User: The target is a Tsi6 domain-containing protein from Gammaproteobacteria.

Target sequence: MSQEALKLAVCERALLLLQAQPNAFIVPIYTSVEAQLHWLIDYFSGKETDMKRLHTLTFGHYAVRELSPRYGELYAGLNAAFYVAEKTREGVKVDVSLLEDFLATRV

Starting minibinder: SQAEIIEALDEDSLEEVLEEIIEENEGNEEFAEVVEIVSYILEQLEEIKRIEDPRKRKFLLAALKEVLKSLLRTYPEAFEPVLN

This is the structural model for those sequences.
């Protein structure tokens, strides 16, 4: 899987996990996180080419503040998406091995 | 750089750094957000250590480091006494 295809898959899975959650427990940040994930999907799919938004993503901090590892898949998903976004902003390749299990658990 | 130092930390060294950041900035309202976020990261690091799958544990540790590096970019002065 190419770097861009991997990053796209991670962000798409994170968005699906977010959209599957009851709105009540993350309502204050839900719209912002969803918008950021949609933007990342557009960026990694090539629909969005301007990388400015990579420098202003905030959802990693919100995931830490509002969630914990006990929220399981959503916590892992948002952290995976933030990780790939940050590595992309840094110009560094994503470590594929870190993400294999996250992507492989899709059912 | 300070971001490279964070990237290289193992679990125990990261825990020590997080504790030092809290101690150095506790009571300083300018960096109240740093203390809050780092306290959550420290709590989550403890939970991550209890995860039995070593690949999931390694991944979530790397992701927490990215959150910490993002906080460093926003509040570099809060990290300076600890990572100089």
């Amino acid at each position: 899987m190419s770097q861009e295809a991997l990053k796209l898959a991670v962000c798409e899975r994170a968005l699906l996990l977010l959209q599957a959650q009851p709105n009540a427990f993350i309502v204050p940040i839900y719209t912002s996180v969803e918008a950021q994930l949609h933007w990342l999907i557009d960026y990694f799919s090539g629909k969005e080419t301007d990388m400015k938004r990579l420098h202003t993503l905030t959802f990693g901090h919100y995931a830490v503040r509002e969630l914990s590892p006990r929220y399981g898949e959503l916590y892992a998903g948002l952290n995976a998406a933030f990780y790939v976004a940050e590595k992309t902003r840094e110009g560094v390749k994503v470590d594929v091995s870190l993400l294999e299990d996250f992507l492989a658990t899709r059912v | 750089s300070q971001a490279e130092i964070i990237e290289a930390l193992d679990e125990d060294s990261l825990e020590e750094v997080l504790e030092e950041i809290i101690e150095e900035n506790e009571g300083n309202e300018e960096f109240a957000e740093v203390v809050e976020i780092v306290s959550y990261i420290l709590e989550q690091l403890e939970e991550i250590k209890r995860i039995e799958d070593p690949r999931k544990r390694k991944f979530l540790l790397a992701a927490l480091k990215e959150v910490l590096k993002s906080l460093l970019r926003t509040y570099p002065e809060a990290f300076e006494p600890v990572l100089n």

Model: All structures and binding outcomes here come from computed predictions of the interface, not from measurements.

User: What happens if the binder takes E66K and R73E together?

Model: Predicted affinity falls sharply. In the starting design, both residues sit on helix 4, where Glu66 forms a salt bridge with the target's Lys87 and Arg73 forms one with its Glu86. The variant has no reliable bound position. Reversing the charges plausibly turns these attractions into repulsions, though the two effects can't be separated here.

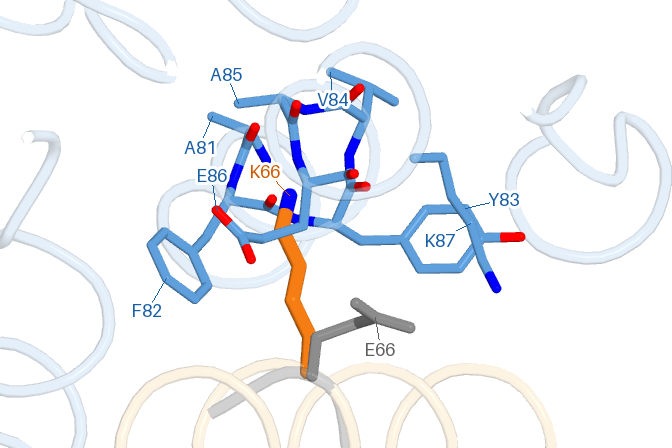
E66K near the target's Phe82, Tyr83, Glu86 and Lys87, with the variant overlaid on the earlier design's pose, the old side chain gray, the new one orange and target residues blue. The close-ups each come from a single predicted structure, whose polar contacts are dashed; some don't hold up in repeat predictions, and the text doesn't count them.

User: What about K58E with F59K?

Model: This pair is predicted to be very harmful. On helix 4, Lys58 rests against the target's Leu98, and Phe59 against its Ala80, Leu98 and Leu99. After the changes, the model cannot place the binder with confidence. Putting a charge where the ring meets this hydrophobic patch may be costly, but Glu58 could contribute too.

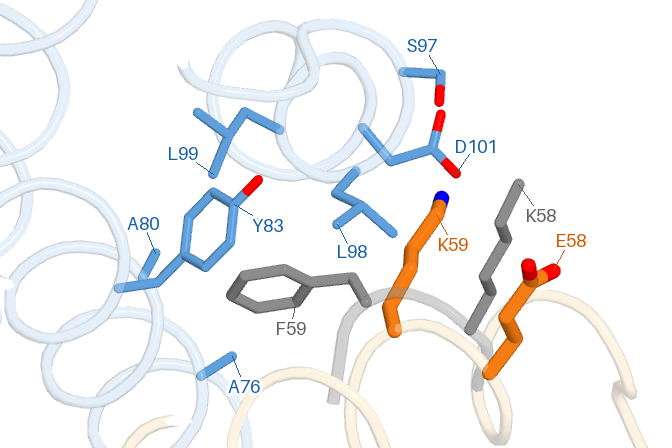
K58E and F59K with the target's Ala76, Ala80, Leu98, Leu99 and Asp101.

User: And S70T plus L71R, further along that helix?

Model: The variant is far less likely to bind, by the model. Ser70 hydrogen-bonds to the target's His61 and touches its Phe82, while Leu71 also leans on His61. No dependable complex emerges with the replacements. A branched threonine or a long, charged arginine may fit poorly there.

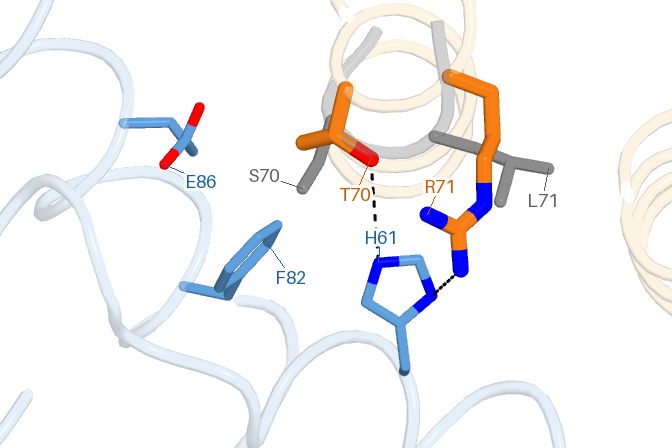
S70T and L71R beside the target's His61, Phe82 and Glu86.

User: How does the binder fare with R55E and K69R?

Model: Predicted affinity is much lower. Arg55, on helix 4, has a salt bridge with the target's Asp101, which Glu55 hardly reaches. Arg69 behaves like the lysine it replaces, pairing with the target's Glu90 while sitting near its like-charged Lys87. The binder's Glu66 also loses its packing against the target's Phe82 and Glu86. The broken salt bridge is the likelier cause, although this step doesn't isolate it.

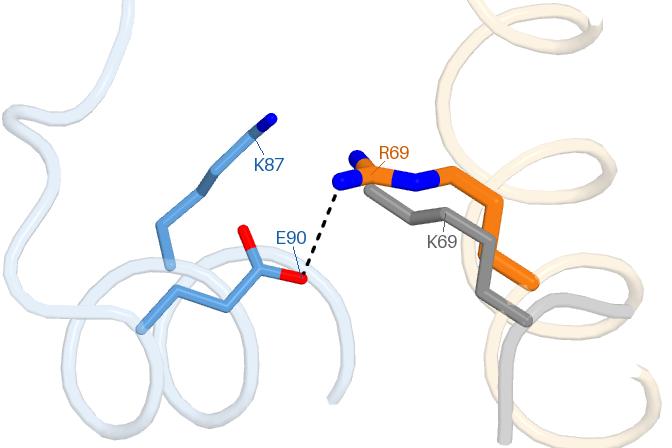
K69R with the target's Lys87 and Glu90.

User: What does Q44N do on helix 3?

Model: It is predicted to be helpful, and this design becomes the running best. Gln44 hydrogen-bonds to the target's Tyr75 and to the backbone of its Val64 and Leu67. The shorter Asn44 keeps the bonds to Val64 and Tyr75 and still packs against Pro69, but lets go of Leu67 and Ser68. The target's His61 gains contact with the binder's Ile37 and loses it with Ser70. These contacts don't readily explain the gain.

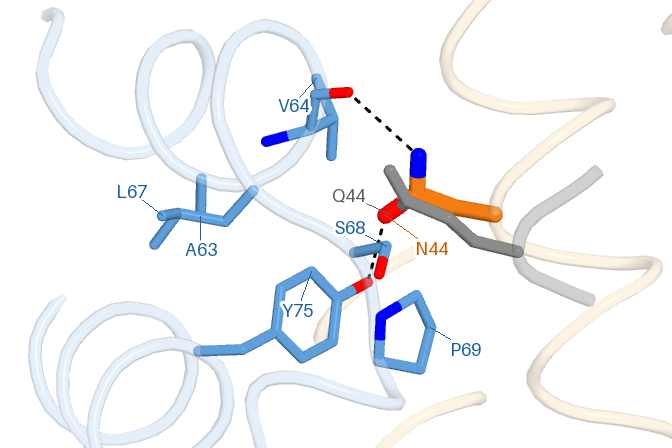
Q44N among the target's Val64, Leu67, Ser68, Pro69 and Tyr75.

User: With Asn44 in place, what about I48K and F59L?

Model: They are predicted to be tolerated, with no real gain, so neither is kept. Ile48, on helix 3, touches the target's Pro69, whereas Lys48 finds no stable partner. Phe59 covers the target's Ala76, Ala80, Leu98 and Leu99, and Leu59 retains only Ala80. Meanwhile, the binder's Ala62 meets the target's Tyr83, and Ser70 regains its bond to the target's His61. A smaller hydrophobic residue appears acceptable at 59, at least in this pairing.

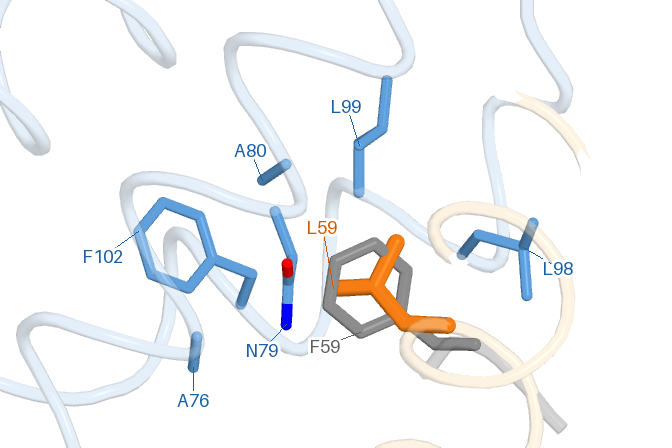
F59L facing the target's Ala76, Ala80, Leu98 and Leu99.

User: And F59K by itself?

Model: That is predicted to be severely damaging. Of the target residues under the phenylalanine ring, Lys59 touches only Leu98, and the neighbouring binder residue Leu60 loses the target's Ala76. Since leucine also gives up packing without such a penalty, the likely trouble is a charge on a nonpolar surface. This change could by itself account for the result with K58E.

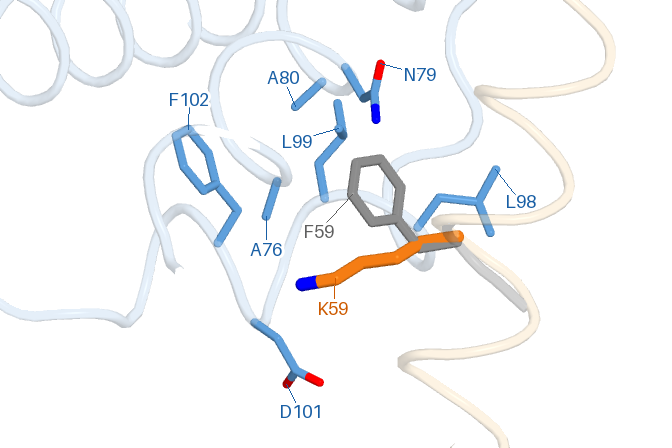
F59K with the target's Ala76, Ala80, Leu98 and Leu99.

User: What comes of N44R with S70D?

Model: Predicted affinity rises, and both changes enter the running best. Arg44 hydrogen-bonds to the backbone of the target's Val64 and Leu67, where Asn44 reaches only Val64, though it gives up the bond to Tyr75. Ser70 only touches the target's Phe82. Asp70 keeps that contact and adds a hydrogen bond to His61 and a salt bridge with Arg89, despite the acidic Glu86 nearby. The binder's Arg73 also gains a bridge to the target's Glu90. Either change, or both, could be responsible.

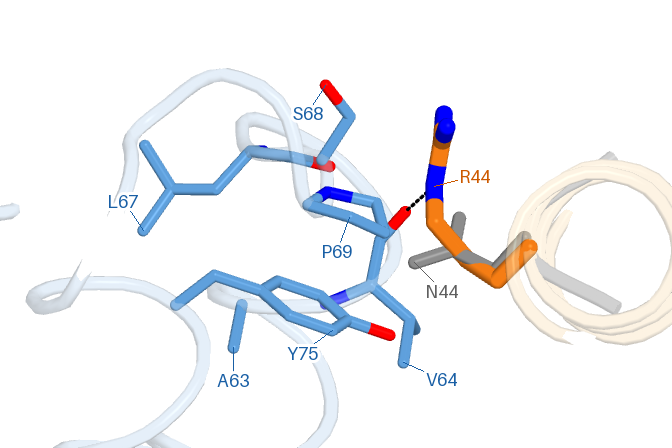
N44R alongside the target's Val64, Leu67, Ser68 and Tyr75.

User: From there, what about Y40P and E47I?

Model: By the model, binding becomes much less likely. Both lie on helix 3, with Tyr40 against the target's Arg65 and Glu47 touching its Pro69 and pairing with its Arg70. The variant's placement on the target is uncertain. Proline lacks the backbone NH that a helix relies on, and isoleucine cannot form a salt bridge, so each is a plausible cause.

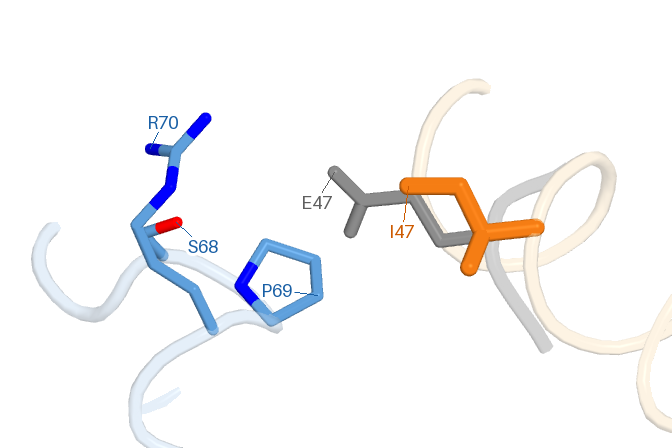
E47I next to the target's Ser68, Pro69 and Arg70.

User: How about Y40K together with R44N?

Model: The combination is predicted to be harmful, so Tyr40 and Arg44 stay. Lys40 packs against the target's Val64 instead of its Arg65. Asn44 recovers the hydrogen bond to the target's Tyr75 but loses the one to the Leu67 backbone. Arginine's longer reach may be worth more in this design, though the lysine's share is unknown.

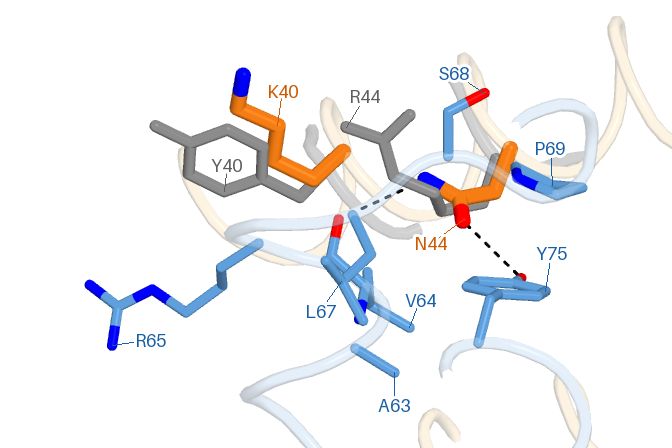
Y40K and R44N with the target's Val64, Arg65, Leu67, Pro69 and Tyr75.

User: What does R73E do alone?

Model: It brings a steep fall in predicted affinity. Arg73 bridges to the target's Glu86 and Glu90, even though it lies against the like-charged Arg89. Glu73 trades those bridges for one with Arg89. The acidic residues seem to dominate this spot, so a positive side chain suits it better.

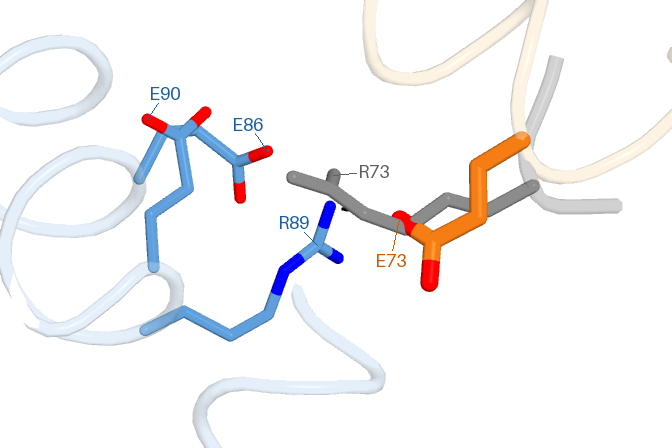
R73E among the target's Glu86, Arg89 and Glu90.

User: And R55K with F59Y?

Model: Although both are conservative, together they are predicted to be highly damaging. Arg55 forms salt bridges with the target's Glu100 and Asp101, while Lys55 merely touches Asp101. Tyr59 keeps the target's Ala76, Leu98 and Leu99 and reaches Phe102, but loses Ala80. The cost may lie in the missing bridges, in a hydroxyl entering the hydrophobic patch, or in both.

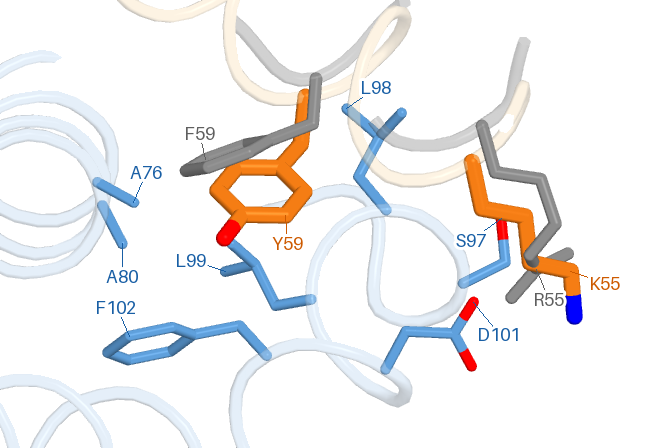
R55K and F59Y near the target's Ala76, Ala80, Leu98, Leu99, Asp101 and Phe102.

User: What happens with I51T and L60P?

Model: Predicted affinity is far lower. Ile51, in the loop before helix 4, only grazes the target's Pro69, whereas Leu60 sits against its Tyr75 and Ala76. The model settles on no convincing arrangement for the variant. Proline probably distorts helix 4 as well as removing leucine's packing, but an effect of Thr51 can't be excluded.

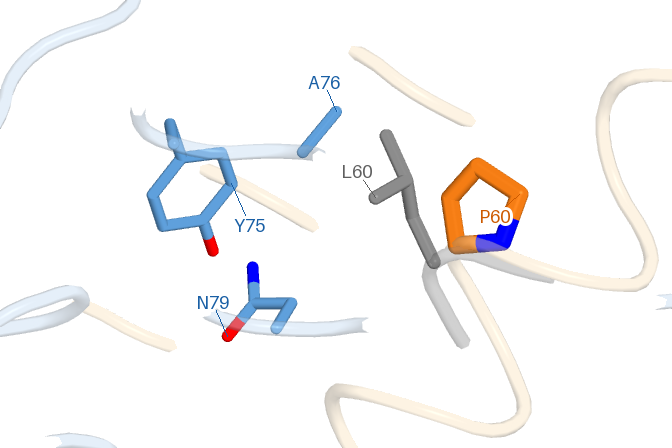
L60P facing the target's Tyr75, Ala76 and Asn79.

User: What about Y40K paired with A63G?

Model: This pair is predicted to be advantageous and joins the running best. Tyr40 touches the target's Arg65, and Lys40 lies along both Val64 and Arg65. On helix 4, Ala63 packs against the target's Asn79, which Gly63 only brushes. The binder's Leu60 gains a backbone hydrogen bond to Asn79, Ala62 meets the target's Tyr83, and Phe59 shifts from the target's Leu98 to its Phe102. Removing a methyl group may let the helix settle closer. Y40K also appears in the step with R44N, where predicted affinity falls, so its own value remains unclear.

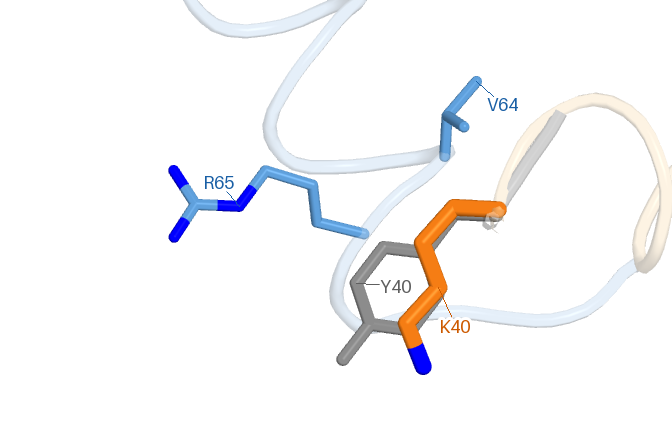
Y40K beside the target's Val64 and Arg65.

User: On that design, how do I37F and E66S fare?

Model: They are predicted to be harmless, but no better, and are not carried forward. Ile37, on helix 3, scarcely meets the target, while Phe37 packs against its His61, Val64 and Arg65. Ser66 hydrogen-bonds to the target's Glu86, giving up Glu66's bridge to Lys87 and its contacts with Phe82 and Tyr83. It also removes a negative charge near Glu86 and Glu90. Elsewhere, the binder's Arg55 loses its bridge to the target's Asp101. Gains and losses may cancel, and neither bridge appears indispensable here.

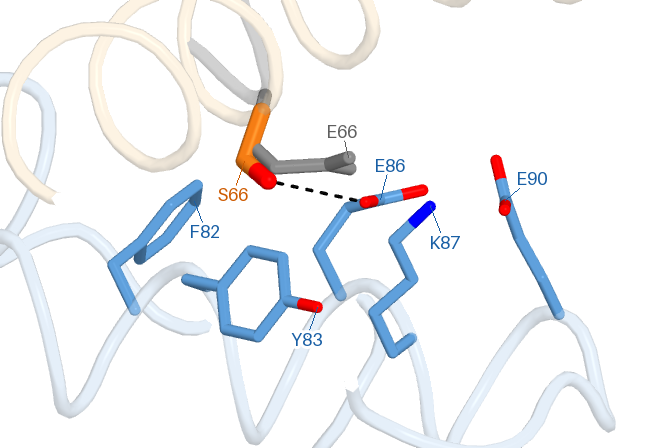
E66S with the target's Phe82, Tyr83, Glu86, Lys87 and Glu90.

User: And K40N?

Model: Predicted affinity is essentially unchanged, so Lys40 remains. Asn40 packs against the target's Val64 and Arg65 just as the lysine does, which suggests that this position doesn't need a positive charge.

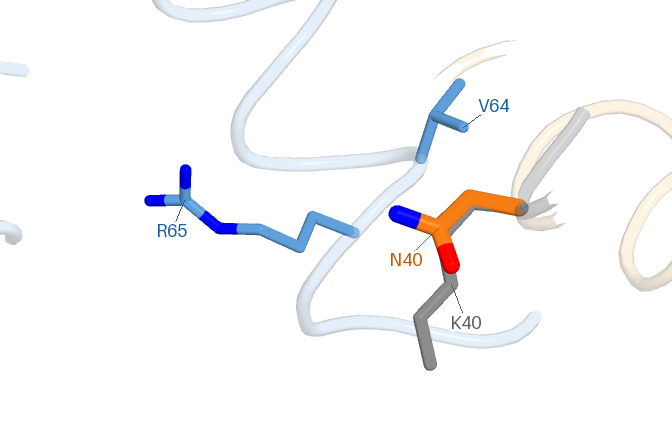
K40N against the target's Val64 and Arg65.

User: Which design is best overall?

Model: The one carrying Y40K, Q44R, A63G and S70D relative to the start. Its predicted affinity is much higher than the starting design's, and its interface is modelled with confidence.

Final sequence: SQAEIIEALDEDSLEEVLEEIIEENEGNEEFAEVVEIVSKILERLEEIKRIEDPRKRKFLLAGLKEVLKDLLRTYPEAFEPVLN

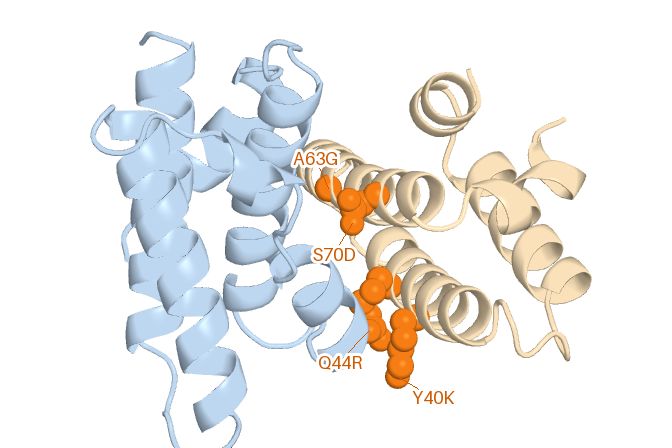
The final complex, with the target pale blue, the binder pale orange and the side chains that differ from the start shown as orange spheres.

User: What does this target want from a binder?

Model: The predictions favor a hydrophobic centre on helix 4 with matched charges around it. Binder position 59 suits phenylalanine, or perhaps leucine, against the target's Ala76, Ala80, Leu99 and Phe102. Leu60 and Val67 continue the packing over the target's Tyr75, Val64 and Phe82, and glycine fits at 63, opposite its Asn79.

The clearest charge preference is for the binder's Arg73, facing the target's Glu86. The best design also pairs Arg55 with the target's Asp101, Lys69 with its Glu90, Asp70 with its Arg89, and Glu66 with its Lys87, although serine at 66 is tolerated alongside Phe37.

On helix 3, the predictions favor a hydrogen-bond donor at 44 for the backbone of the target's Val64, with arginine also reaching Leu67. Glu47 complements the target's Arg70, and position 40 accepts lysine or asparagine.

They argue most directly against lysine at 59 and glutamate at 73. On the weaker evidence of paired changes, they also disfavor prolines at 40 and 60, lysine at 66, replacing Arg55, and bulkier side chains at 70 and 71 together.